User: The target is a YhcH/YjgK/YiaL family protein from Spirochaetota.

Target sequence: MATPLPSMVDGSPDDWGPSRHVDIGCCNTKLQRSENMIVASLSNLSRYRGISKNLDIAFDWLKEGGWRQLPAGKFQIRGDDVFALVQEYVTKEHSECRFEAHRRYIDIQMLFSGKEIIEVAPVDSLNVIEPYKPDIEFFAYPAAGEVHTLTMTAERCAIFFPEDAHRPCMKIGGIAEPVRKLVVKVAL

Starting minibinder: MLTVELTMEDPNGNKLRGVHEGKTLREVAEKALEFFRSSHFFDPEYMKKLNPEKIVEEIKRQMQ

Predicted starting complex, target first:
């Protein structure tokens, strides 16, 4: 069975090989591909293997744990297909944050330290305010519709697919805080 | 081998700190630029104006 593709650009959900979510028989929600964001602890990411080969590479790299010692910067995992960014910044006012989305890469975001708020909304529910330039597009805060709020702390992973617009880097409770964040970029 | 801690700020107040290694300041700056481009953290118009030479100049300024 052909599996749906995961992004708005791809239309709808899927991939390519056997997994616990693959439609070999009727065993689960395999017809729903990875177009919805995933929030999980680091130790539970293996449950999501099989969505794509590049995601599995990222999950294996995260499981190996060497990233814990990396300084801020950019690090190749598999060429341009899978790479990591270690970012250090201070959280910002909510008014300084914008909804963004990526068309070529899935984001796996996880904090080493600090805490921040990330807001999430479907790309197709938002109005573009800065057109796509590889690999980012910006969106206006929605007048109506669902905005989900994630509180990000250490060891909590969020996986944002192209259809998941996210508004990161927000302070919690009005308190600016230093954050050290891992972003693994996973090519579709 | 040089190891440089660099914090850059765009005109909108977005700040990003990074640590980059290279054999020369030029190599360090090239890695920093790639990191900033991949991060999508800074204002796009600011990013258009960045180049390795400007980053080398900023590294030198911060080392003073």
């Amino acid at each position: 069975m052909a599996t749906p593709l995961p992004s708005m650009v791809d239309g709808s959900p899927d991939d390519w090989g056997p997994s616990r979510h693959v439609d070999i028989g009727c065993c689960n929600t395999k017809l729903q591909r990875s177009e919805n964001m995933i929030v999980a602890s680091l130790s539970n990411l293996s449950r999501y293997r099989g969505i794509s080969k590049n995601l599995d590479i990222a999950f294996d790299w995260l499981k190996e744990g060497g990233w814990r010692q990396l300084p801020a910067g950019k690090f190749q995992i598999r060429g341009d297909d899978v790479f990591a960014l270690v970012q250090e910044y201070v959280t910002k006012e909510h008014s300084e944050c914008r909804f963004e989305a990526h068309r070529r890469y899935i984001d796996i975001q996880m904090l080493f330290s600090g805490k921040e708020i990330i807001e999430v909304a479907p790309v197709d529910s938002l109005n573009v305010i800065e057109p796509y330039k590889p690999d980012i597009e910006f969106f206006a805060y929605p007048a109506a519709g669902e905005v989900h709020t994630l509180t990000m702390t250490a060891e909590r992973c969020a996986i944002f697919f192209p259809e998941d617009a996210h508004r990161p880097c927000m302070k919690i409770g009005g308190i600016a805080e230093p954050v050290r964040k891992l972003v693994v970029k996973v090519a579709l | 081998m040089l190891t440089v801690e660099l914090t850059m700020e765009d005109p909108n107040g977005n700040k990003l700190r990074g640590v980059h290694e290279g054999k020369t300041l030029r190599e360090v700056a090239e890695k920093a630029l790639e990191f900033f481009r991949s991060s999508h953290f800074f204002d796009p118009e600011y990013m258009k104006k960045l180049n390795p030479e400007k980053i080398v100049e900023e590294i030198k300024r911060q080392m003073q």

All structures and effects on binding here are computed rather than measured.

What does the replacement G18N do to the binder?

Advisor: The model rates this variant less likely to bind than the start. G18, in the binder's second strand, only grazes target A72, and with asparagine there is no reliably predicted complex. There may be little room for a side chain here, so G18 stays.

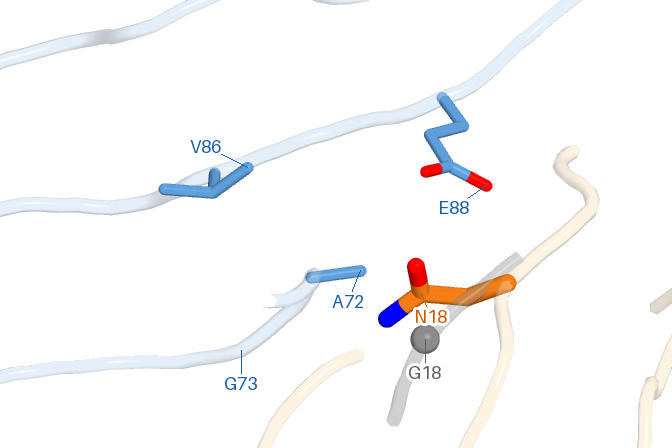
G18N near target A72, G73, V86 and E88, with the old side chain gray, the new one orange and target residues blue. These views use one predicted model apiece and draw its polar contacts as dashes; only those that persist from model to model count as bonds in the text.

User: What about H40L?

Advisor: It is also less likely to bind, by the model. H40 sits in a binder loop against target D135 and I136, while the leucine variant cannot be placed with confidence. Leucine could suit I136, but polar histidine is probably a better neighbour for acidic D135. The start remains the best design so far.

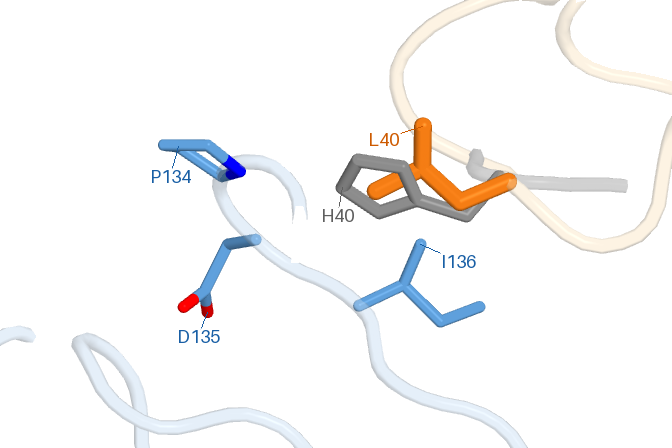
H40L laid onto the earlier design's pose, with target P134, D135 and I136.

User: How does S38D fare?

Advisor: Binding is predicted to be more likely. S38, in the binder's first helix, hydrogen-bonds to target K74 and rests against K74, F83 and L85. Aspartate keeps the F83 and L85 contacts and forms a salt bridge with K74. Pairing opposite charges plausibly explains the gain, and S38D is carried forward.

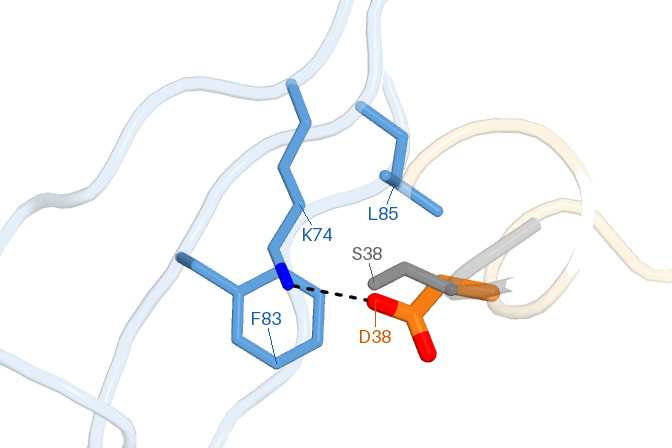
S38D with target K74, F83 and L85.

User: And F35N, on top of that?

Advisor: The model makes it far less likely to bind than the best design so far. From the first helix, binder F35 lies across target G73, K74, L85, V86 and Q87. The variant has no dependable pose, presumably because a small polar amide cannot cover this patch as an aromatic ring does. F35 stays.

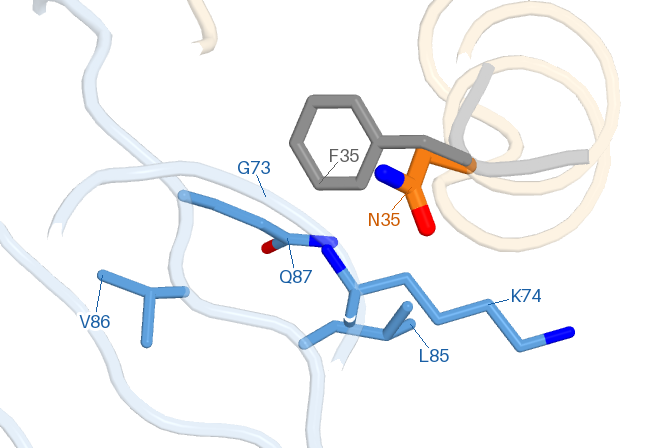
F35N laid onto the earlier design's pose, with target G73, K74, L85, V86 and Q87.

User: What happens with S39N?

Advisor: Predicted binding becomes far less likely. Binder S39, also in the first helix, hydrogen-bonds to target Q87. Asparagine can form hydrogen bonds too, yet its complex is uncertain, which suggests that size or geometry matters. Serine is kept.

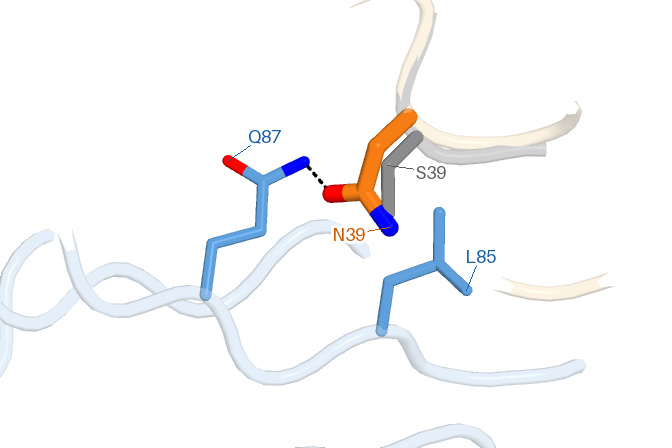
S39N with target L85 and Q87.

User: And S39D?

Advisor: This too is far less likely to bind, by the model, and no trustworthy pose emerges. Aspartate is larger than serine and cannot donate a hydrogen bond from its side chain to target Q87. Either could matter, and S39 stays.

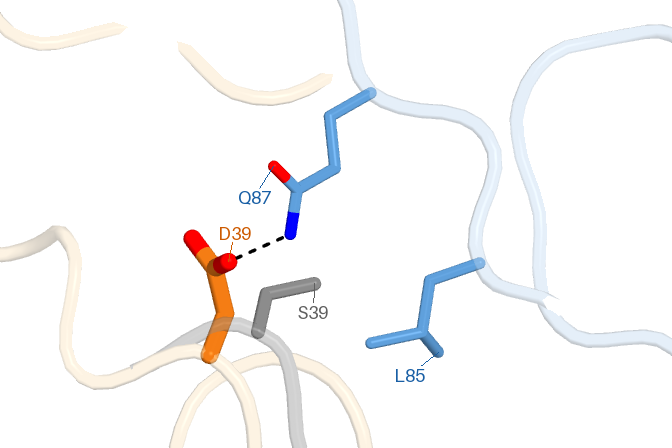
S39D with target L85 and Q87.

User: What does R17F do?

Advisor: The predicted likelihood of binding is about unchanged. In the second strand, binder R17 forms a salt bridge with target E88, whereas phenylalanine leans on target A72. The new nonpolar contact may offset the lost charge pair. The best design so far keeps R17.

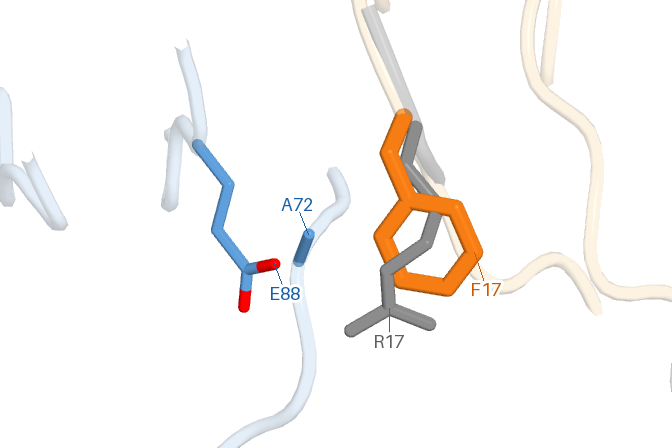
R17F with target A72 and E88.

User: How about G18L?

Advisor: By the model, it is far less likely to bind. Binder G18 just brushes target A72 and G73, and the leucine variant finds no convincing placement. Both a polar and a nonpolar replacement do worse, so glycine's lack of bulk is probably what suits this position. It stays.

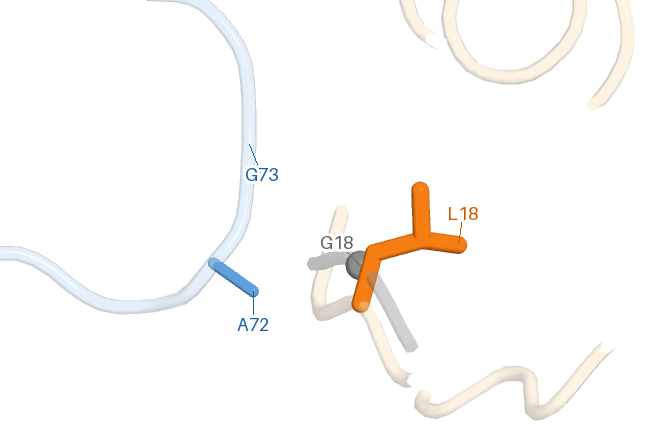
G18L with target A72 and G73.

User: And N14P?

Advisor: The model again finds binding far less likely, with no reliable complex. Binder N14, in the second strand, has only a glancing contact with target K92, too little to explain the drop. Proline restricts the backbone and lacks an amide hydrogen, so it may distort the strand. N14 is retained.

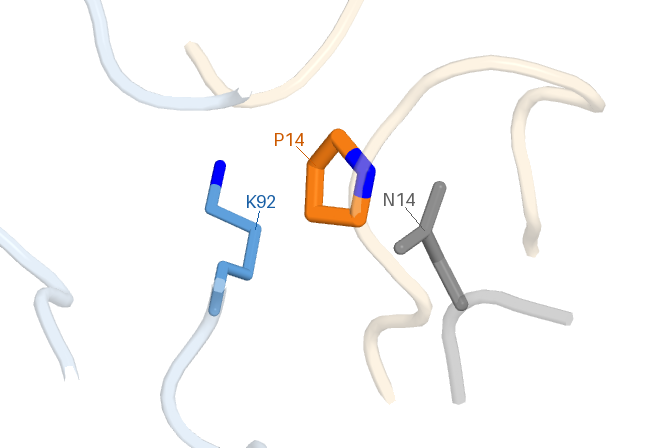
N14P with target K92.

User: What comes of F36N?

Advisor: This variant is far more likely to bind, by the model. Neither residue at this first-helix position makes a lasting target contact. The gains appear in the binder's second strand: L16 now rests on target Y89, and R17 lies against target E88 and forms a backbone-to-backbone hydrogen bond with it. The effect seems indirect, perhaps letting the strand settle closer. F36N joins S38D in the best design so far.

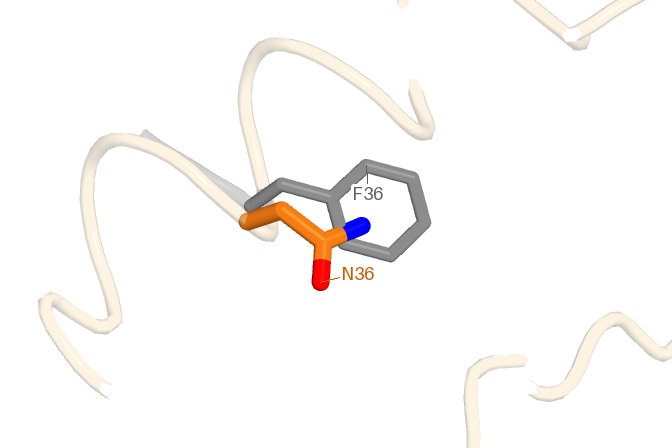
F36N, with no target residue close enough to be drawn.

User: What about E34Q?

Advisor: It makes binding less likely in the model. Binder E34, in the first helix, lies against target K74 and forms a salt bridge with it, while glutamine hardly reaches it. Binder N14 and R17 also lose their packing against target K92 and E88, respectively. Since glutamine is similar in size, the negative charge appears to matter, and E34 stays.

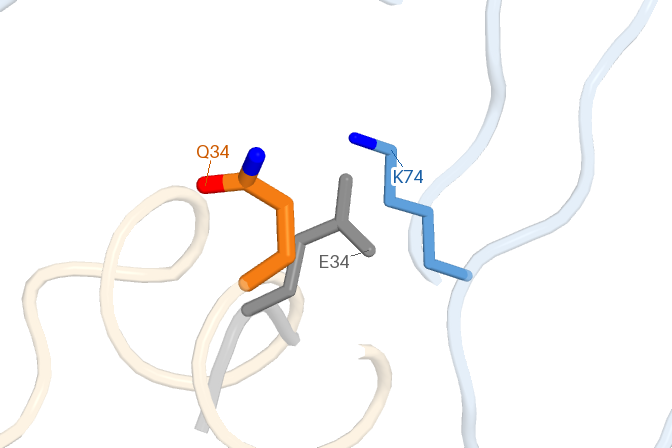
E34Q with target K74.

User: How does D43S fare?

Advisor: The model judges it more likely to bind. In this binder loop, aspartate and serine alike only skim target R98, so local contacts do not explain the result. Binder S39 gains a backbone hydrogen bond to target Q87, possibly through a small shift at the end of the helix. D43S is carried forward.

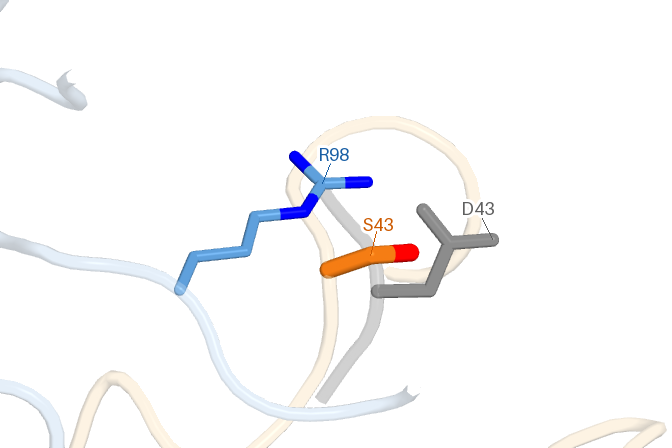
D43S with target R98.

User: And N12V?

Advisor: It is predicted to be about as likely to bind as the best design so far. Both residues in this binder loop sit against target E96. Binder N14 loses its hydrogen bond to E96, apparently at little net cost. N12 stays.

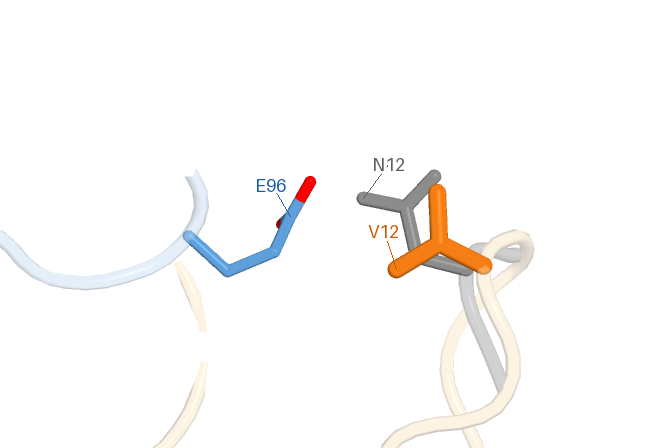
N12V with target E96.

User: What does T24N do?

Advisor: The model sees essentially no change in the likelihood of binding. Neither residue in this binder loop contacts the target consistently, which fits a neutral result. T24 is kept.

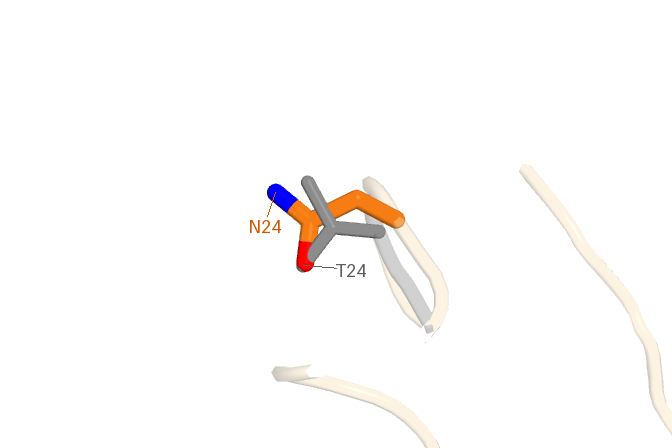
T24N, with no target residue close enough to be drawn.

User: What about S39N, now that F36N and D43S are present?

Advisor: It is still far less likely to bind, by the model. Asparagine hydrogen-bonds to target Q87 and presses against it, but serine's backbone hydrogen bond to Q87 is gone. Binder F35 also loses its packing against target V86 and Q87. The larger side chain may be nudging the helix away, so S39 stays.

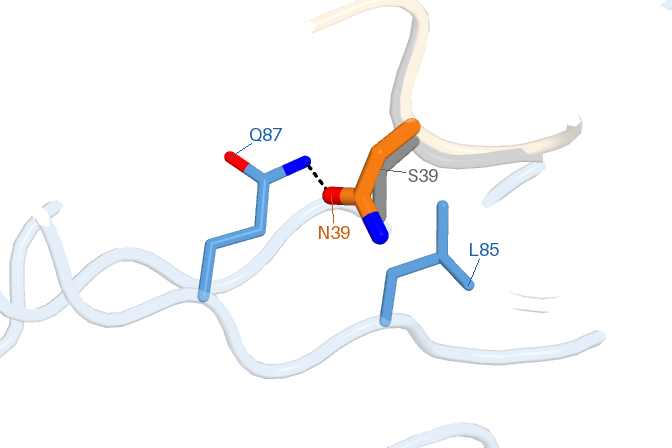
S39N with target L85 and Q87.

User: And S39Y?

Advisor: Binding is far less likely here too, according to the model. Binder S39 engages target Q87 through side-chain and backbone hydrogen bonds, while the tyrosine variant has no credible pose. Asparagine, aspartate and tyrosine differ in chemistry but are all bigger than serine, pointing to a tight space. Serine remains.

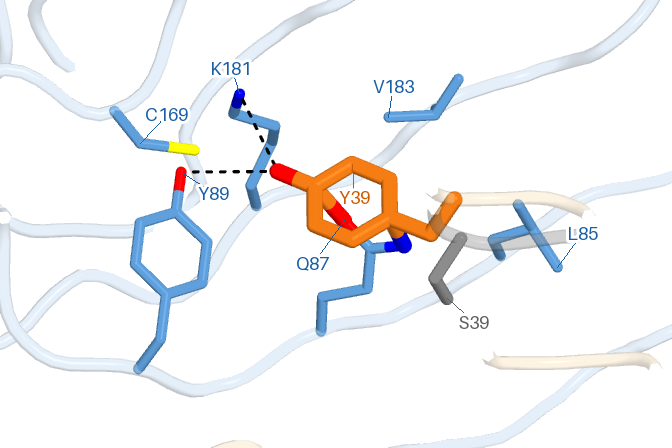
S39Y with target L85, Q87, Y89, C169, K181 and V183.

User: Which design is best overall?

Advisor: The one carrying F36N, S38D and D43S. By the model it is far more likely to bind than the start, and its interface is predicted with confidence.

Final sequence: MLTVELTMEDPNGNKLRGVHEGKTLREVAEKALEFNRDSHFFSPEYMKKLNPEKIVEEIKRQMQ

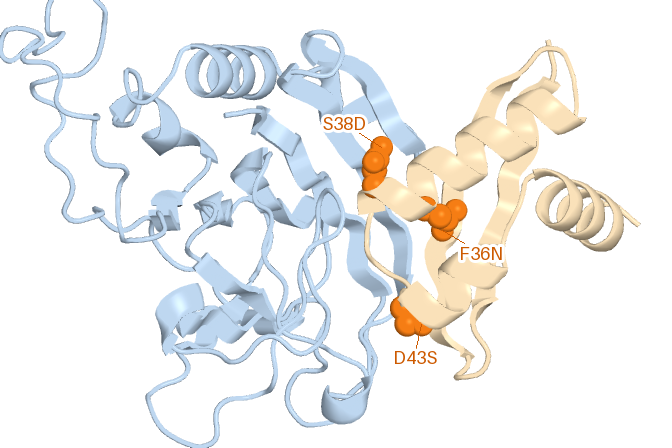
The whole final complex, with the target pale blue, the binder pale orange and side chains that differ from the start as orange spheres.

User: What does this target want from a binder?

Advisor: The predictions favor a first helix with aromatic F35 covering the target patch around L85, acidic E34 and D38 pairing with target K74, and small S39 hydrogen-bonding to target Q87. In the following loop, H40 meets target H102 and I136, and F41 meets target Y89, K92 and C169.

They also favor a closely fitting second strand. Binder R17 and V19 make backbone hydrogen bonds with target E88 and A72, glycine sits between them, and nonpolar L16 rests on target Q87 and Y89. Away from the main contacts, asparagine is preferred to phenylalanine at binder position 36, and serine to aspartate at 43. Positions 12, 17 and 24 each tolerate the one replacement tried.

The predictions argue against adding bulk at binder positions 18 or 39, putting proline at 14 or leucine at 40, removing the charge at 34, and trading the ring at 35 for a small polar side chain.